User: How can a binder grip a site where charged and polar side chains surround hydrophobic patches and an exposed stretch of backbone? The target is a bacterial AraC-type helix-turn-helix protein, and the binder is a nanobody.

Target: MSASSFHKHFRAVTSLSPLQFQKQLRLIEARRLMLAAGNTASSAAFAVGYESVPQFTREYRRMFGLPPARDMEAAKEKVRAAA

Starting nanobody: QVQLVESGGGLVQAGGSLRLSCAASGSSISSYNIGWYRQAPGKQRDFLAVINLLGLTYYADSVKGRFTISRDNAKNTAYLQMNSLKVEDTAVYYCAAYTFDDNGRDYWGQGTQVTVSS

The two are predicted to dock like this:
Amino acid sequence: MSASSFHKHFRAVTSLSPLQFQKQLRLIEARRLMLAAGNTASSAAFAVGYESVPQFTREYRRMFGLPPARDMEAAKEKVRAAA
Amino acid sequence: QVQLVESGGGLVQAGGSLRLSCAASGSSISSYNIGWYRQAPGKQRDFLAVINLLGLTYYADSVKGRFTISRDNAKNTAYLQMNSLKVEDTAVYYCAAYTFDDNGRDYWGQGTQVTVSS
């Protein structure tokens, strides 16, 4: 199966391109690294394969609604409220 | 390229409900992550909710449990169901559409006013 044929078939079945799927999985992993492992936004971005922190920040916001720093700020506020 | 039009805003009493619609044209909504935001006078635009291509949803803590984002691909429309409205929810509400394939472009509607009275 050629790469072009795979992309057409994948899109027909899932409504997603393989690239969009890969990018969304990378962003999910980056968020996990920041929440669970304590990574900075920069280190999480590089760990999942971004070469540009600004590009990571834009795509993260498109995925989760907030840029990384604000998303982590919201998570910290939850912890403070529980303490 | 997609065009978005919000509707369903208006005046509602505190404790009431509204359903906002985000009608898309020019492209299928199924190709986009969809978000809802709001902006009160003199304040920055605040994130409310997003639904991604995988169907996963994320909410701002301030609206979690009260607001629900959804989409109906057959109608090419996304929705924000807003329950238990408070005076603090008064704002202009915007929907946005995002792709990762289109050089990361953001598409925004013009907004719809929601006013919550006591």

Expert: It must cover nonpolar surface while finding partners for the polar groups it buries. All structures and binding changes here are computed predictions, not laboratory measurements. Numbering runs sequentially along each chain, without an antibody scheme. Each variant makes swaps in the working design, the best nanobody so far.

User: In the nanobody's CDR2 loop, N52 rests against target M63, while T99 in CDR3 grazes target R62. What does N52F/T99V do?

Expert: It is a far poorer predicted binder, with no reliable placement on the target. Phenylalanine may fit badly, but neither swap is isolated.

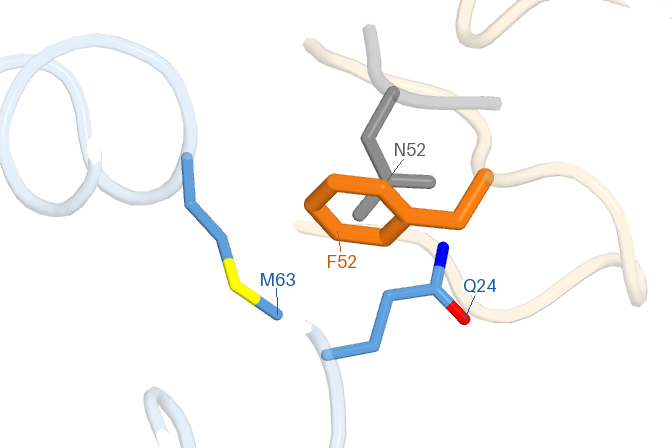
N52F near target Q24 and M63, with the old side chain gray, the new orange and the target blue. Here and below, any dashes link polar atoms that lie close in one sampled model; only those that persist from model to model count as bonds in the text.

User: And L53T/L56K? L53 contacts target L16, Q20 and Q24, and L56 brushes target I28.

Expert: Predicted affinity is much lower, and the binding geometry is uncertain. Lost leucine packing or the added charge could be responsible.

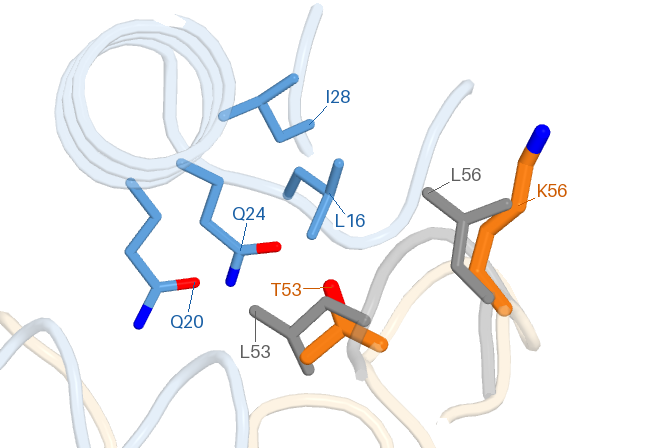
L53T/L56K overlaid on the earlier pose, with target L16, Q20, Q24 and I28.

User: What about N52F/Y98L, where N52 meets target M63 and Y98 lies against target R62?

Expert: A large predicted loss follows, with no dependable pose. Suspicion falls on N52F again, though losing the tyrosine's packing could also matter.

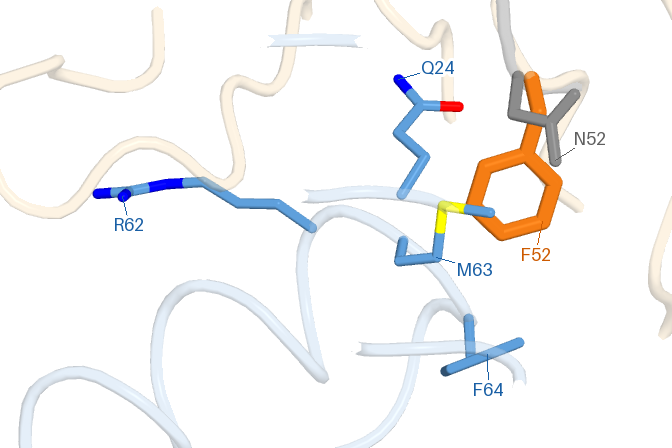
N52F overlaid on the earlier pose, with target Q24, R62, M63 and F64.

User: D101 in CDR3 touches and hydrogen-bonds to target Q20. How does D101G fare?

Expert: It is a better predicted binder and becomes the working design. G101 only skims target L16 and Q20, but the pose shifts. Binder N33 and Y98 now contact target G65, and binder F100 trades packing against target R62 for a backbone-to-backbone hydrogen bond with it. Glycine's flexibility may let the loop settle more favorably.

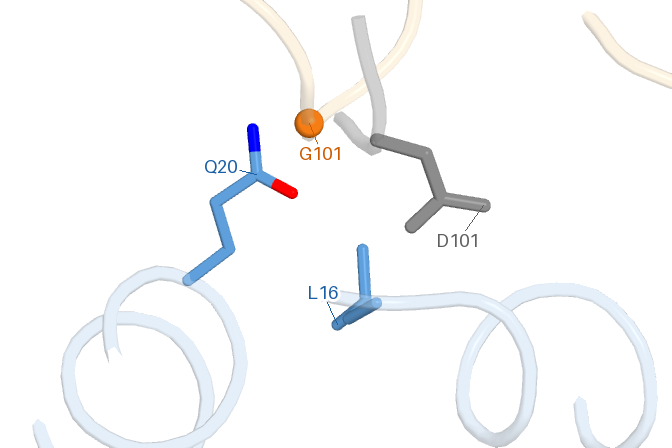
D101G near target L16 and Q20, with the old binder overlaid on the new pose.

User: N33 in CDR1 hydrogen-bonds to the target's R62 backbone and touches its G65, while L56 has no steady contact. What of N33H/L56D?

Expert: The modelled interaction gets stronger, and both swaps carry forward. H33 bonds to the backbone of target R62 and M63 and lies against F64 and G65. D56 finds no steady partner, and binder V50 loses contact with target G65. Histidine's compact polar ring plausibly suits this exposed backbone, though its contribution isn't isolated.

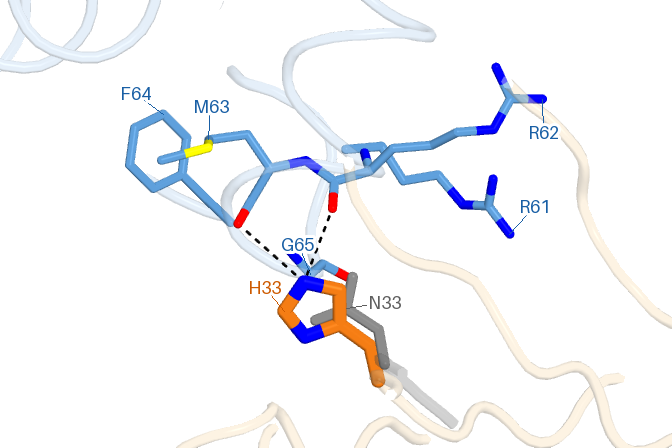
N33H beside target R61 through G65.

User: H33T/D106W changes that backbone-binding histidine and the CDR3 aspartate that forms salt bridges with target R61 and R62. What happens?

Expert: The pair is predicted to be very harmful, and no credible complex emerges. Disrupting either set of polar contacts might explain it.

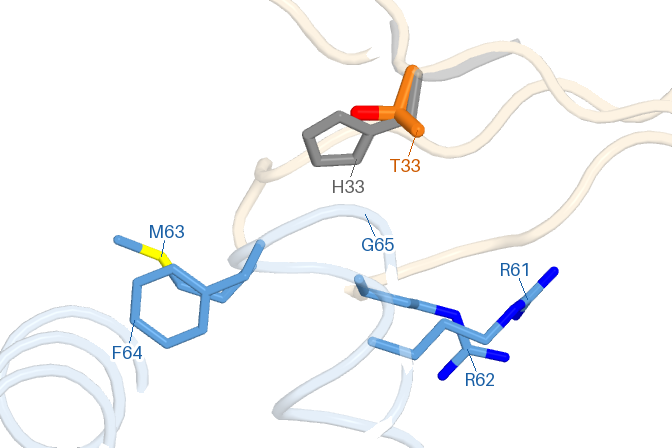
H33T overlaid on the earlier pose, with target R61 through G65.

User: What if H33P alone replaces the ring lying against target F64 and G65?

Expert: Predicted affinity falls sharply, leaving the pose unresolved. Proline cannot donate hydrogen bonds to the target backbone and may also distort CDR1.

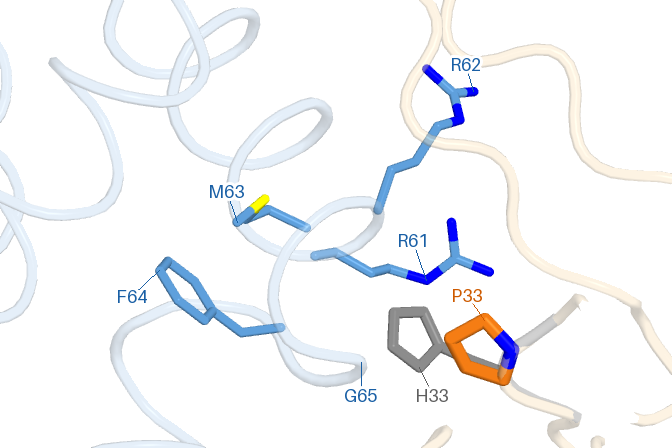
H33P overlaid on the earlier pose, with target R61 through G65.

User: V50 in CDR2 sits against target L66. Does V50S matter?

Expert: It is predicted to be harmless, and the working design keeps valine. S50 only grazes target G65 and L66. Binder F47 loses target L66, while binder Y58 gains target R70, so the packing changes may offset each other.

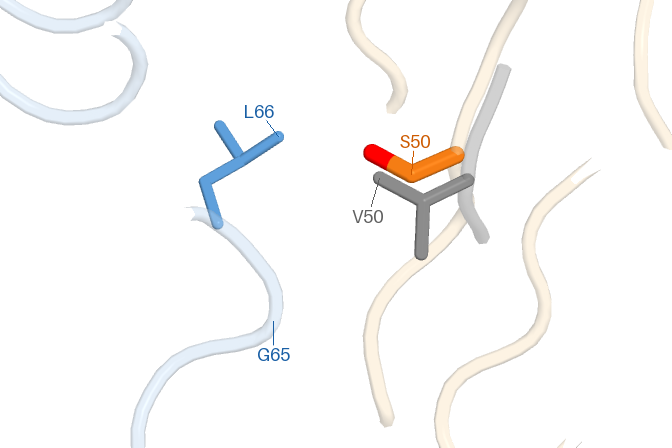
V50S beside target G65 and L66.

User: How about H33I/G101H? H33 bonds to the target's R62 and M63 backbone, and G101 skims its L16 and Q20.

Expert: This variant is a much poorer predicted binder, without a trustworthy pose. Isoleucine's side chain cannot hydrogen-bond, and histidine may restrict CDR3, but the effects can't be separated.

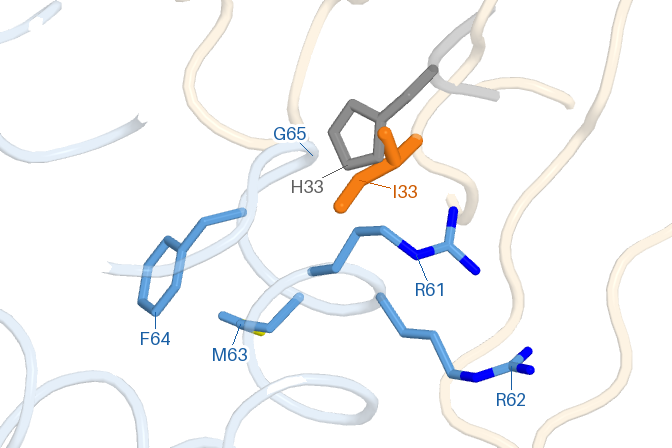
H33I beside target R61 through G65.

User: And D106W by itself, at the salt bridges to target R61 and R62?

Expert: The predicted loss is large, with no convincing docking. The arginines probably need a negative partner, which tryptophan cannot supply. This swap could account for the H33T/D106W result, leaving threonine's effect unknown.

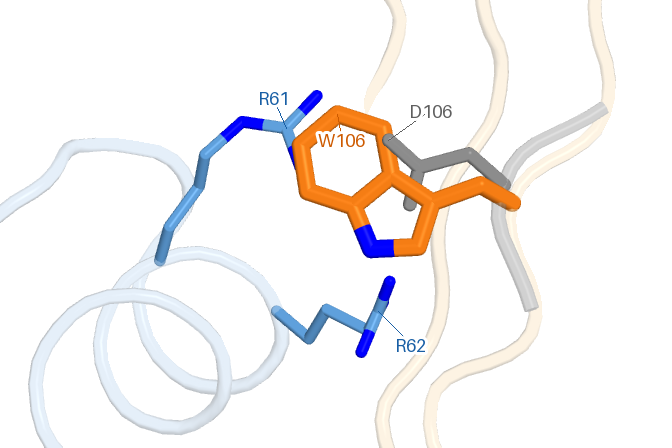
D106W overlaid on the earlier pose, with target R61 and R62.

User: H33W offers a different ring where histidine meets target R62 through G65. How does it compare?

Expert: The modelled interaction gets far weaker, and placement is uncertain. Tryptophan can donate a hydrogen bond, so size or geometry is the likelier problem.

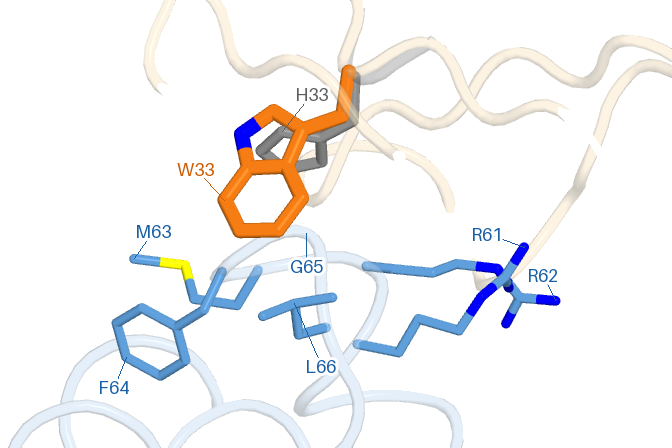
H33W overlaid on the earlier pose, with target R61 through L66.

User: F100 nestles among target L16, Q20, K23, Q24, L27 and M63, and D102 hydrogen-bonds to target S17. What does F100S/D102Y give?

Expert: Much lower predicted affinity, with no reliable arrangement. Serine would probably leave the ring's niche unfilled, although D102Y may contribute.

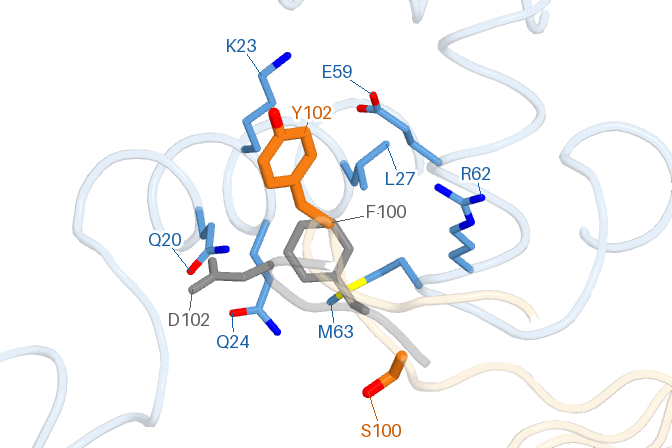
F100S/D102Y with target Q20, K23, Q24, L27 and M63.

User: V50I/D102L changes the contacts with target L66 and S17, respectively. What is the result?

Expert: It is predicted to be strongly harmful, and the pose is undetermined. Leucine gives up a polar contact, while isoleucine might crowd a spot that tolerates the smaller serine. Either could be the cause.

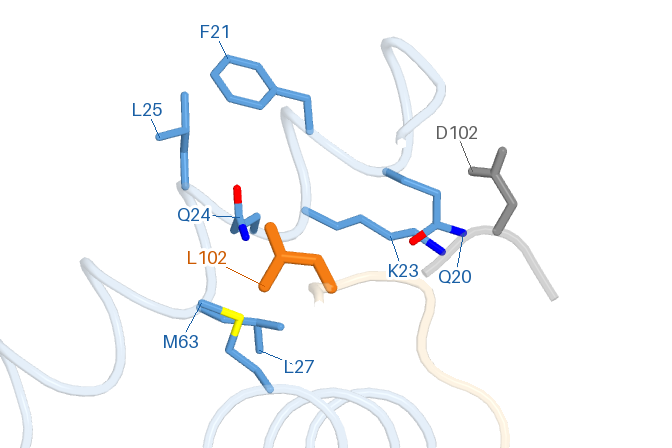
D102L overlaid on the earlier pose, with target Q20, F21, K23 and Q24.

User: The backbone of G104 hydrogen-bonds to target R62. What about G104A?

Expert: Predicted binding is about the same, so glycine stays. A104 only brushes target R62, suggesting that this hydrogen bond is dispensable.

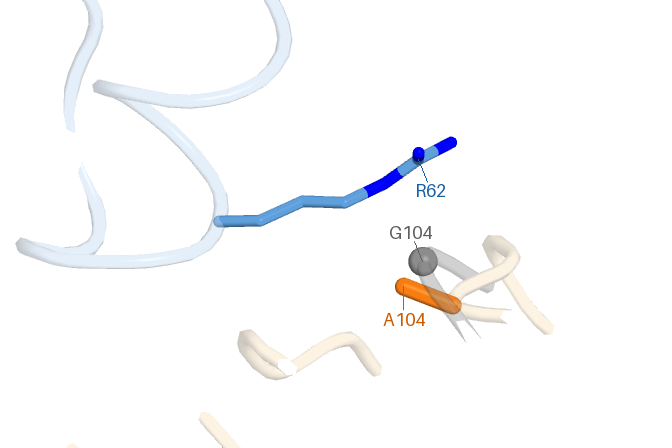
G104A beside target R62.

User: Y58 in CDR2 leans on target L66 and A74. And Y58V?

Expert: The swap is predicted to be neutral and isn't kept. Valine reaches the same residues, so a smaller nonpolar group apparently suffices.

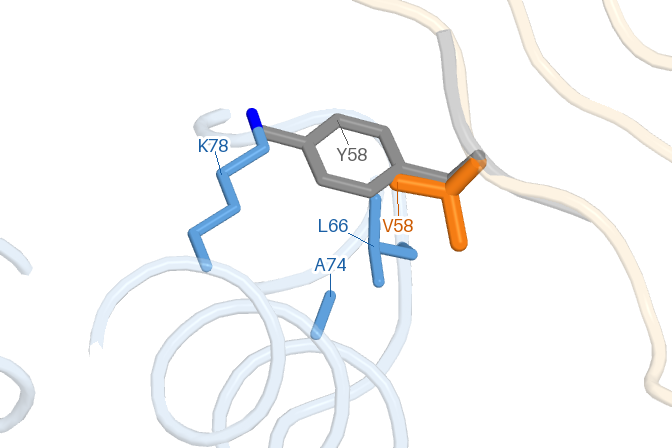
Y58V with target L66, A74 and K78.

User: N52 now just grazes target F64, and Y58 still covers target L66 and A74. What does N52R/Y58W do?

Expert: It brings a predicted gain, and both swaps join the working design. R52 forms a salt bridge with target D71, bonds to the target's F64 backbone and contacts its G65, despite like charges nearby on target R31 and K78. W58 keeps the tyrosine's contacts and adds target E77, while binder D56 now pairs with target K78. Arginine's reach and tryptophan's broader face may both help.

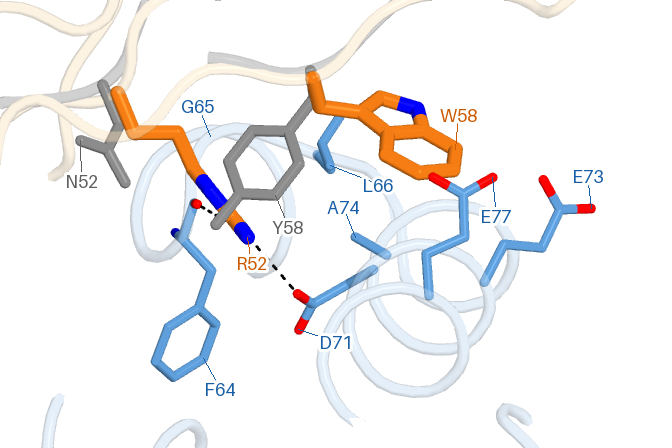
N52R/Y58W with target F64, G65, L66, D71, A74 and E77.

User: How does R52H/T99G fare, given R52's links to target D71, F64 and G65, and T99's light touch on target R62?

Expert: The modelled interaction gets much weaker. H52 merely skims target M63 and F64, and the salt bridge disappears. Binder H33 loses its packing on target F64 and its bond to the G65 backbone, and binder F47 loses target L66. Histidine is probably too short to replace arginine, though glycine may also loosen CDR3.

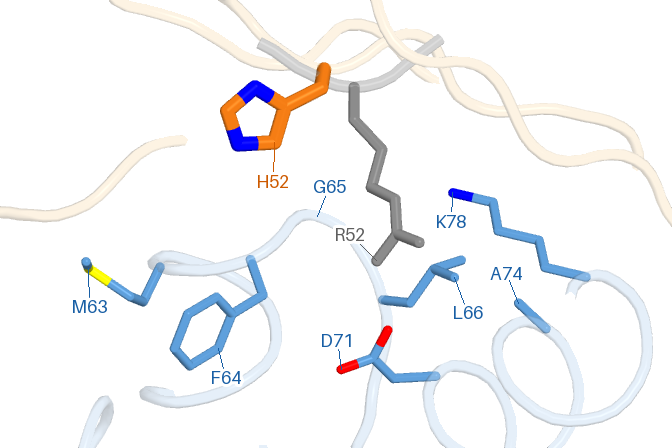
R52H with target M63, F64, G65 and D71.

User: Which design comes out best?

Expert: The one carrying N33H/N52R/L56D/Y58W/D101G, a far better predicted binder than the start, with a confidently modelled interface.

Final nanobody: QVQLVESGGGLVQAGGSLRLSCAASGSSISSYHIGWYRQAPGKQRDFLAVIRLLGDTWYADSVKGRFTISRDNAKNTAYLQMNSLKVEDTAVYYCAAYTFGDNGRDYWGQGTQVTVSS

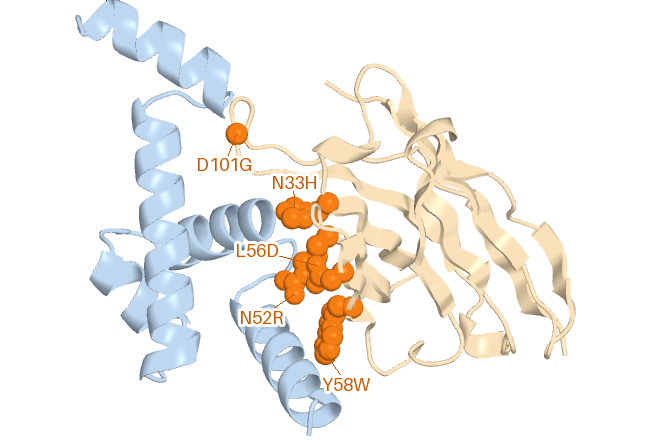
The final complex, with the target pale blue, the binder pale orange and changed side chains as orange spheres.

User: What does this target want from a binder?

Expert: The predictions favor a compact hydrogen-bonding ring at binder position 33 against the target's R62 to G65 backbone, an acid at 106 facing target R61 and R62, and glycine at 101. Single swaps support each of these.

On the less direct evidence of paired swaps, they favor an aromatic ring at binder position 100 near target L27 and M63, a long positive side chain at 52 reaching target D71, and acids at 56 and 102, which end up paired with target K78 and R11. Nonpolar packing at binder position 58 suits target L66 and A74, with latitude in size, and positions 50 and 104 tolerate serine and alanine, respectively.

The predictions argue against proline or tryptophan at binder position 33 and tryptophan at 106. More tentatively, they discourage rings at 52, a small polar residue at 100 and hydrophobic replacements at 102.